Shaping a nanobody interface against arsenate reductase

The target is a bacterial arsenate reductase, or possibly one domain of it. The site occupied by the nanobody consists of a short strand, nearby helices and the loops around them. All structures and outcomes here come from computer prediction, and none has been confirmed by experiment.

The target sequence is: MRVGEEVSAGKVKIGAEEALELARSVSKILVARGKKLVEFDMRRSPPPDDELLGLILGRSGTLRAPAIRTGKTLLVGFNEEAYRRVFG

The starting nanobody sequence is: QVQLVESGGGMVQPGGSLRLSCAASGFTDSDDIFSWVRRAPGKGPEWVSTIFPDESEIYYADSVKGRFTISRDNAKNTLYLQMNSLKPEDTALYYCARASSPIGFEDDTIHWGQGTQVTVSS

This is the structural model for those sequences.
Amino acid sequence: MRVGEEVSAGKVKIGAEEALELARSVSKILVARGKKLVEFDMRRSPPPDDELLGLILGRSGTLRAPAIRTGKTLLVGFNEEAYRRVFG
Amino acid sequence: QVQLVESGGGMVQPGGSLRLSCAASGFTDSDDIFSWVRRAPGKGPEWVSTIFPDESEIYYADSVKGRFTISRDNAKNTLYLQMNSLKPEDTALYYCARASSPIGFEDDTIHWGQGTQVTVSS
């Protein structure tokens, strides 16, 4: 049994408030910007909320797909190098 | 407890095909994210492909794109990797891996299987 899960079947949209809570629960965020990868150290130098949201939310105001959290790292958007780091 | 068991490896000639399977057990949960990762002789791990719970998001490493197809059967809790047009450089130990969705509440680590060997040689 998973405590606190109220997700619907299929895709779940994560708004700005939930995205910030998720971002604050990790120590590192990797954000895909095309072929480039933007890295945030959430423990030592977290960006301002509006800067972070501008990178991790899509046009709909929800967390950009795809997204993975593993351990204390959050990956937002697809970037092959980021996936190689996490799974490699 | 989560267990991942890979199967389907073997020896094939270049140009051949193999289908790998990964049976997942321990959770009856369809929100897991699955990946295939391989380790070639003398090299570190190389990410191959990732599939999300509803199959809406599927991603491949450039080196396998167009040749490999990842899929899942949530009713059987099984992950597959169809490998076509195999090349000698695809020779590796292939692992399936499980990670949680970012909407979960777990402090997740990646769970790994034992691997299944794929050897492509003439």

Residues are numbered sequentially along each chain, without an antibody numbering scheme. On the target, the strand includes Ala67 through Thr70 and is flanked by Pro66 and Gly71, while a helix presents Glu80, Tyr83, Arg84 and Phe87. The binder meets the strand with its three variable loops, CDR1, CDR2 and CDR3, and covers the helix largely with its framework. Each design is made from the running best, which at first is the starting nanobody, and every replacement is in the binder.

The first design is Ser56→Tyr, at a CDR2 position that has no steady contact with the target. Checked in silico, it looks like a wash, and serine stays. The tyrosine also finds no lasting partner, which probably explains why the added ring brings nothing. Elsewhere, a salt bridge between binder Glu46 and target Arg84 disappears without evident cost.

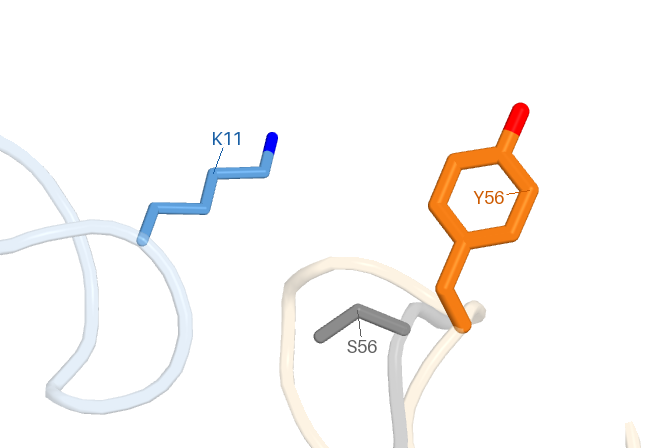
Ser56→Tyr is shown with target Lys11, with the old side chain in gray, the new one in orange and the target in blue. Each close-up shows one of several predicted models, with close polar atoms joined by dashes; only those that persist from model to model count as bonds in the text.

The Asp54→Arg + Tyr59→Val variant alters CDR2, where Asp54 grazes target Lys11 and Tyr59 rests on target Pro66 and Phe78. It is predicted to be neither a stronger nor a weaker binder than the running best, and it is not kept. Arg54 only brushes target Gly10. Val59 retains Phe78 but gives up Pro66, which binder Glu57 now covers. The tyrosine ring may therefore be dispensable, although the two replacements could also offset each other.

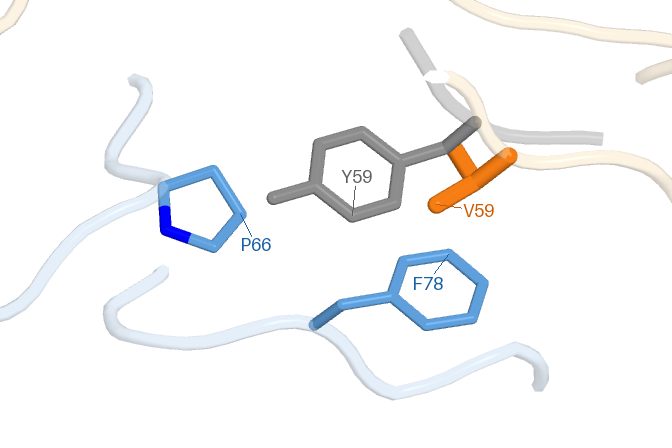
Tyr59→Val is shown with target Pro66 and Phe78.

Consider Glu106→Asp in CDR3, where the glutamate has a backbone hydrogen bond with target Arg69. Relative to the running best, computed affinity is neither raised nor lowered, so Glu106 remains. Aspartate, with the same charge on a chain one carbon shorter, hardly reaches Arg69, while binder Pro102 gains contact with target Leu22. Either the hydrogen bond contributes little or the new packing may make up for it.

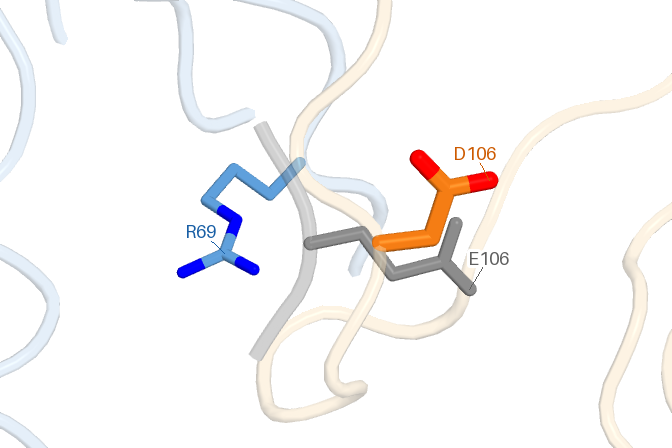
Glu106→Asp is shown with target Arg69.

Ile33→Met changes a CDR1 residue that lies against Ile68 of the target strand. Here the replacement lowers predicted binding and is set aside. The variant cannot be placed on the target with confidence, so its contacts are unknown. Both side chains are hydrophobic, and a plausible inference is that the stiff, branched isoleucine fits this spot better than the long, flexible methionine.

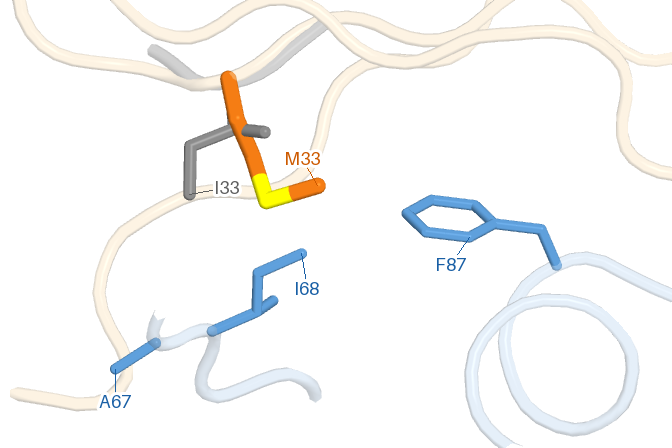
Ile33→Met is overlaid on the earlier design's pose, with target Ala67, Ile68 and Phe87.

Asp29→Phe + Tyr59→Trp pairs a CDR1 position lacking any steady target contact with the CDR2 tyrosine that sits on target Pro66 and Phe78. According to the prediction, the pair makes the binder far worse at holding the target, and both replacements are dropped. No reliable bound arrangement emerges. Tryptophan may be too bulky for a place that accepts tyrosine or valine, or phenylalanine may disturb CDR1, but this design cannot separate the two possibilities.

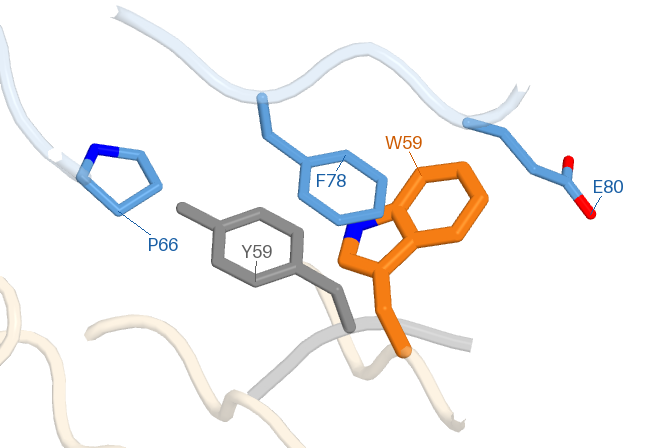
Tyr59→Trp is shown with target Pro66, Phe78 and Glu80.

Ala99→Leu enlarges a CDR3 residue that only just reaches target Ile68. In silico it looks like a large upgrade, and the design becomes the running best. Leu99 settles against target Thr70, and binder Glu57 meets target Pro66. Meanwhile binder Trp47 leaves target Arg84, and binder Asp108 loses its main-chain hydrogen bond with target Gly71. Leucine probably fills space beside the strand that the methyl group of alanine leaves open, burying enough nonpolar surface to outweigh those losses.

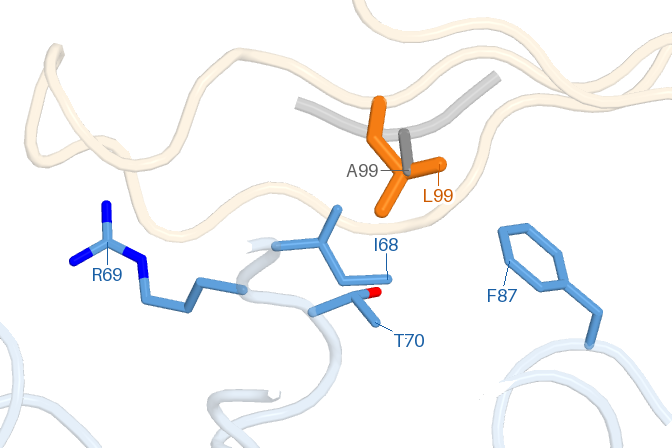
Ala99→Leu is shown with target Ile68, Arg69, Thr70 and Phe87.

The Ser101→Asp variant is built on this Leu99 background, in which the CDR3 serine lightly touches target Ala9. It is predicted to be a much weaker binder and is discarded. Asp101 grazes target Glu6 and the nanobody shifts, separating binder Glu57 from target Pro66 and binder Ile103 from target Val12. Bringing one carboxylate near another may be the cause, though aspartate could also alter the conformation of the loop.

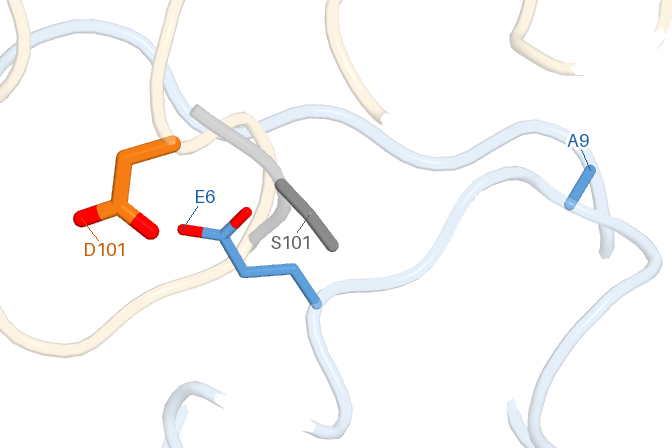
Ser101→Asp is shown with target Glu6 and Ala9.

Consider next Pro102→Glu, at a CDR3 proline that nestles among target Leu22, Ala67, Ile68 and Arg69 in the running best. Modelled affinity is lowered, and proline is retained. The glutamate makes no lasting contact, and the binder moves on the target. Its Ile103 exchanges target Val12 and Ile14 for Leu22, its Glu57 leaves target Pro66, and its Asp108 forms a salt bridge with target Arg69. A flexible, charged side chain seems a poor substitute for a compact ring on this largely nonpolar patch, even with a new ion pair nearby.

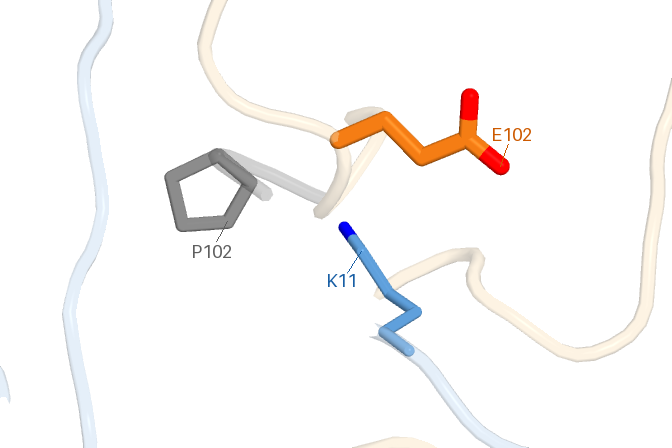
Pro102→Glu is shown with target Lys11, with the earlier binder overlaid on the new pose.

In Glu55→Ser + Ile103→Leu, the original CDR2 glutamate has no steady target partner, while the CDR3 isoleucine touches target Gly4, Val12 and Ile14. Here the pair raises predicted binding, and both replacements pass into the running best. Ser55 likewise has no steady partner, but Leu103 lies against a different patch, formed by target Leu22, Ala67 and Ile68. Binder Trp47 regains target Arg84, and binder Asp108 recovers its main-chain bond with target Gly71, while contacts from binder Glu57 to target Pro66 and binder Pro102 to target Ile68 lapse. The repacking makes position 103 the likelier source of the gain, but neither replacement is tested alone.

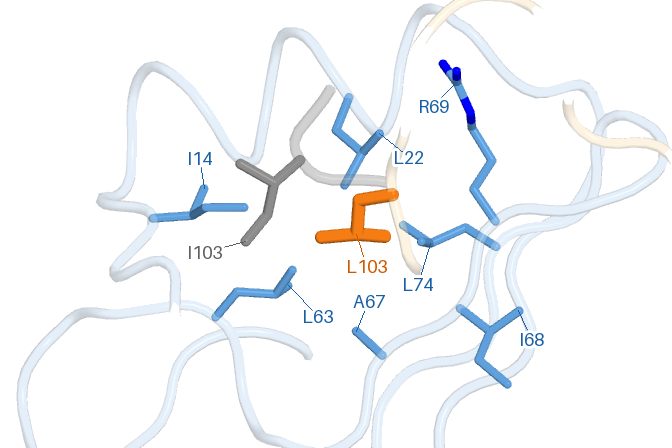
Ile103→Leu is shown with target Ile14, Leu22, Ala67 and Ile68.

Pro53→Leu + Ile110→Pro removes a CDR2 proline that skims target Ser8 and introduces one in CDR3, where isoleucine leans on target Phe87. The prediction is that the binder becomes worse at holding the target, so the pair is left behind. Leu53 has no steady contact and Pro110 still meets Phe87, but binder Asp108 no longer rests against target Thr70. Because proline restricts the backbone, either replacement could reshape its loop.

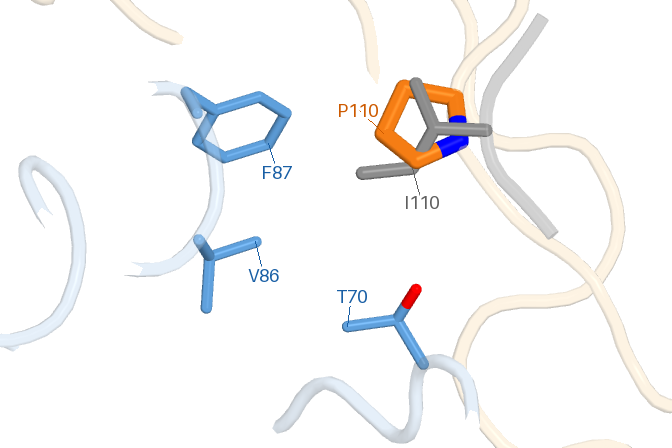
Ile110→Pro is shown with target Thr70, Val86 and Phe87.

Asp31→Asn removes a charge from a CDR1 position with no persistent target contact. The computed comparison looks like a draw, and Asp31 stays. Asparagine is similarly unengaged, although binder Ile110 picks up target Val86. A replacement of similar size outside the contact surface presumably has little to act on.

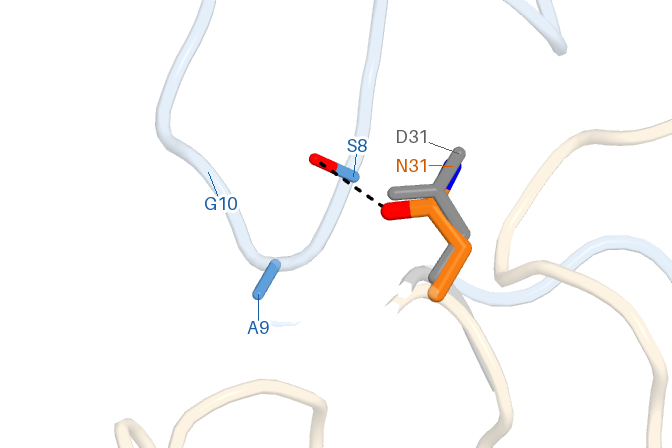
Asp31→Asn is shown with target Ser8, Ala9 and Gly10.

The Phe52→Met variant replaces a CDR2 ring that spans target Pro66 and Ile68. It is expected to be a weaker binder than the running best and is not carried forward. Methionine keeps the contact with Pro66 but loses Ile68. Hydrophobicity alone appears insufficient here, perhaps because it takes a broad, flat ring to cover both residues.

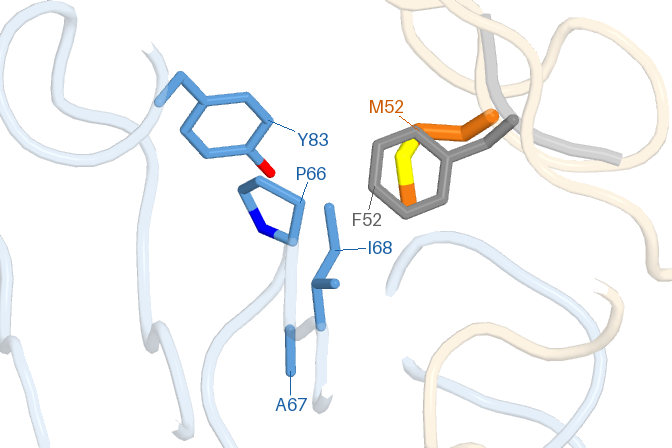
Phe52→Met is shown with target Pro66, Ala67, Ile68 and Tyr83.

Now take Leu103→Asn + Phe105→Leu in CDR3, where Leu103 contacts target Leu22, Ala67 and Ile68, and Phe105 brushes target Arg69. Predicted affinity falls far below that of the running best, which therefore stands. The variant has no dependable placement from which to read contacts. A polar amide would be costly to bury in the nonpolar surroundings of position 103, which is a reasonable explanation, but loss of the Phe105 ring may also matter.

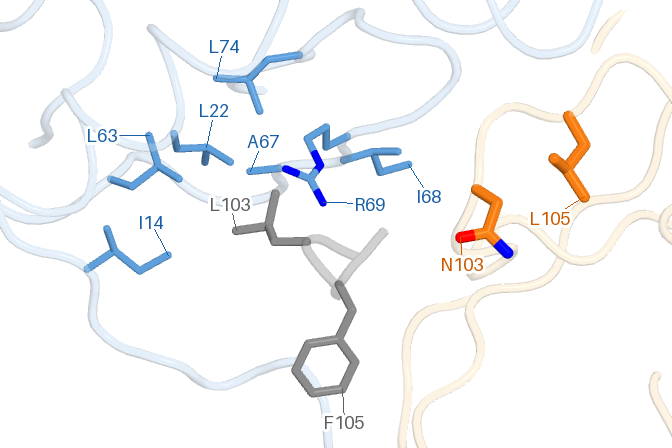
Leu103→Asn + Phe105→Leu is overlaid on the earlier design's pose, with target Leu22, Ala67, Ile68 and Arg69.

Pro102→Phe changes the CDR3 proline that, in the current running best, shares a main-chain hydrogen bond with target Arg69. Here the replacement lowers modelled binding and is not adopted. Phenylalanine lies against target Glu6, and the bond to the strand is gone. Since a charged and an aromatic residue both fall short at this position, proline probably contributes through its compactness and the backbone shape it imposes.

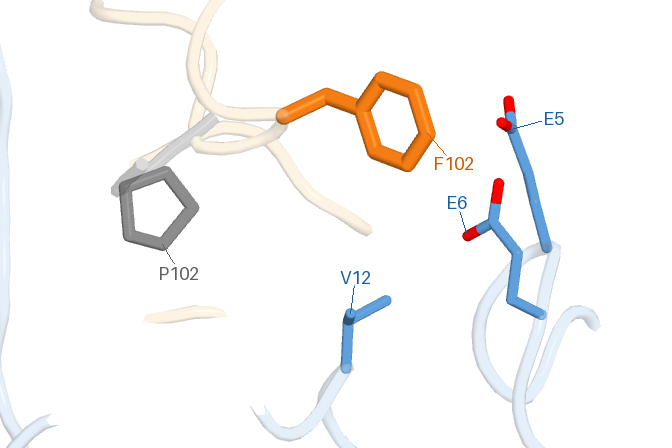
Pro102→Phe is shown with target Glu5, Glu6 and Val12, with the earlier binder overlaid on the new pose.

Leu103→Tyr + Asp108→Gly alters CDR3 at both ends of the target strand. Leu103 sits on target Leu22, Ala67 and Ile68, while Asp108 presses against target Thr70 and hydrogen bonds with both it and target Gly71. According to the prediction, the variant holds the target less well, and it is set aside. Tyr103 touches target Ile14 and Ala67, and Gly108 keeps only a backbone hydrogen bond with Thr70. The lost bonds to Gly71, a looser loop or an awkward fit of the large ring could each contribute.

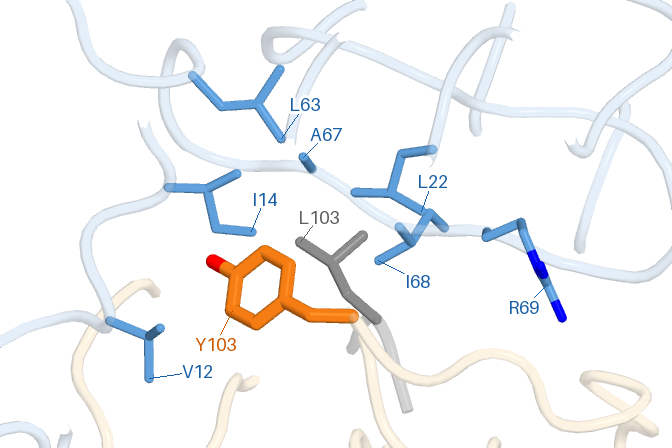
Leu103→Tyr is shown with target Ile14, Leu22, Ala67 and Ile68.

Leu103→Val shortens that same side chain lying on target Leu22, Ala67 and Ile68, with no accompanying replacement. Checked computationally, it looks like an upgrade, and it becomes the running best. Valine contacts target Ile14 instead. Binder Pro102 now rests on target Ala67, binder Leu99 trades target Thr70 for Phe87, and binder Asp62 packs against target Glu80. The smaller aliphatic group may let its neighbors settle more closely, since the contacts of valine itself do not explain the gain.

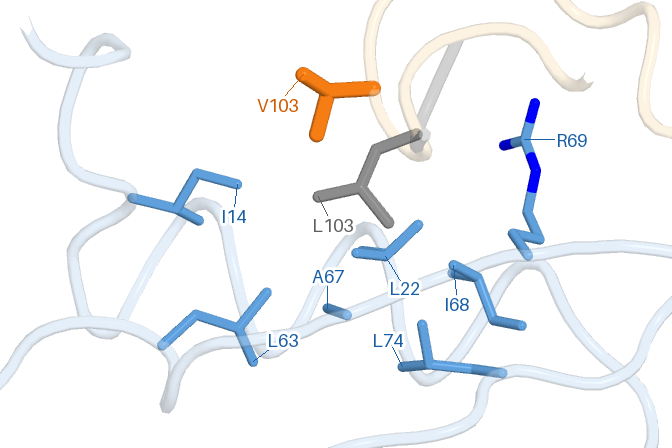
Leu103→Val is shown with target Ile14, Leu22, Ala67 and Ile68.

The Phe52→Ser variant is built from the Val103 design, whose CDR2 ring still covers target Pro66 and Ile68. It is predicted to be by far the weaker binder of the two, so phenylalanine stays. Serine holds no steady contact, and binder Asp108 loses its packing and backbone bond with target Thr70 as well as its main-chain bond with target Gly71. New contacts from binder Pro102 to target Leu22 and binder Trp112 to target Phe87 do not compensate. Removing the ring at one end of the strand seems to loosen the fit at the other.

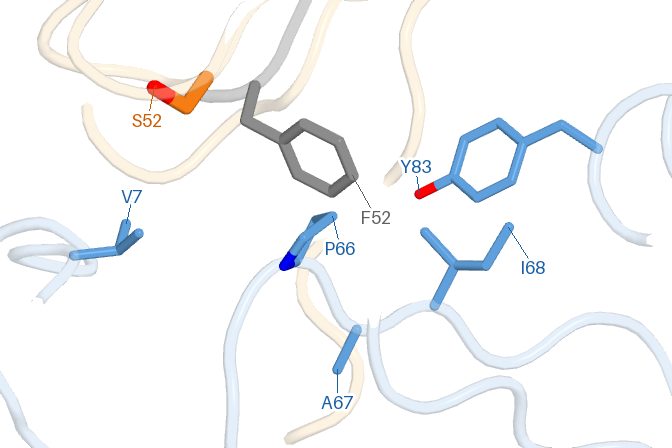
Phe52→Ser is shown with target Pro66, Ala67, Ile68 and Tyr83.

Consider Phe52→Tyr, which adds a hydroxyl to the ring resting on target Pro66 and Ile68. Relative to the running best, computed affinity is greatly lowered, and the replacement is not kept. No trustworthy model of the complex results, so contacts cannot supply the reason. The hydroxyl may lack room or a hydrogen-bonding partner. Taken with methionine and serine, the result suggests a snug site suited to a wholly nonpolar ring.

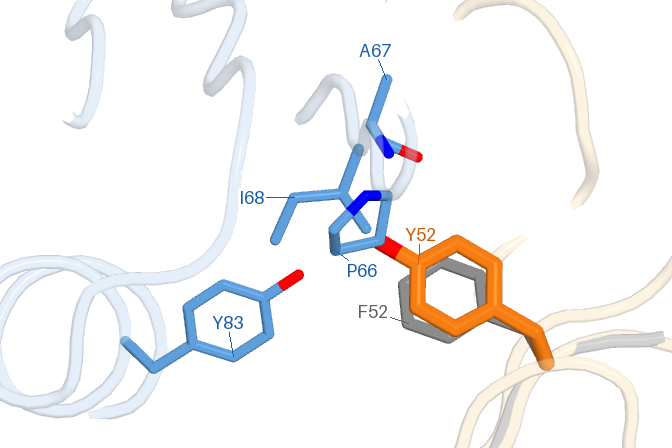
Phe52→Tyr is overlaid on the earlier design's pose, with target Pro66, Ala67, Ile68 and Tyr83.

The best design overall carries Glu55→Ser + Ala99→Leu + Ile103→Val relative to the starting nanobody. It is predicted to bind far better than the start, and its interface is modelled with confidence.

Its sequence is: QVQLVESGGGMVQPGGSLRLSCAASGFTDSDDIFSWVRRAPGKGPEWVSTIFPDSSEIYYADSVKGRFTISRDNAKNTLYLQMNSLKPEDTALYYCARLSSPVGFEDDTIHWGQGTQVTVSS

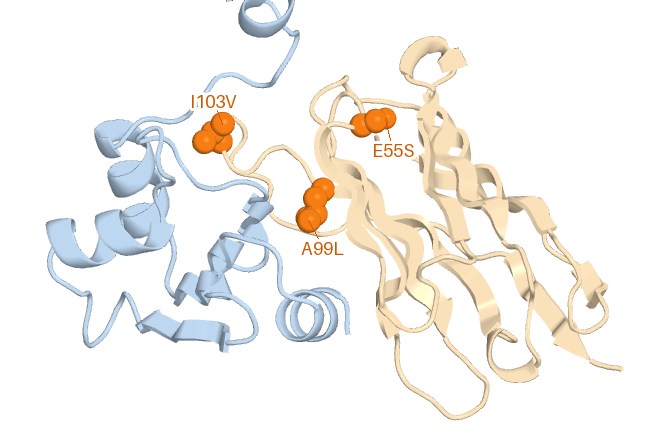
The final complex is shown with the target in pale blue, the binder in pale orange and the side chains that differ from the start as orange spheres.

Against this target, the predictions favor closely fitted nonpolar side chains around Ile68 of the strand and Phe87 of the helix. In the final model, binder Ile33, Phe52, Leu99 and Pro102 surround target Ile68, while binder Ser35, Val37, Leu99 and Ile110 meet target Phe87. Binder Trp47 lies across target Phe78, Glu80, Tyr83 and Phe87, and binder Asp108 hydrogen bonds along target Thr70 to Lys72. The roles of these two rest mainly on the model, because Trp47 is never replaced and Asp108 is never replaced alone.

The favored binder has isoleucine at 33, phenylalanine at 52, leucine in place of alanine at 99, proline at 102 and an aliphatic residue at 103, where valine is the best of those tried. Positions 31, 54, 56 and 106 tolerate the replacements examined, and position 59 accepts valine in a paired design. The predictions disfavor acidic residues at 101 or 102, a bulky ring at 102, methionine at 33 or 52, and hydroxyl-bearing side chains at 52. With less certainty, because each comes with a second replacement, they also argue against asparagine or tyrosine at 103, tryptophan at 59, glycine at 108 and proline at 110.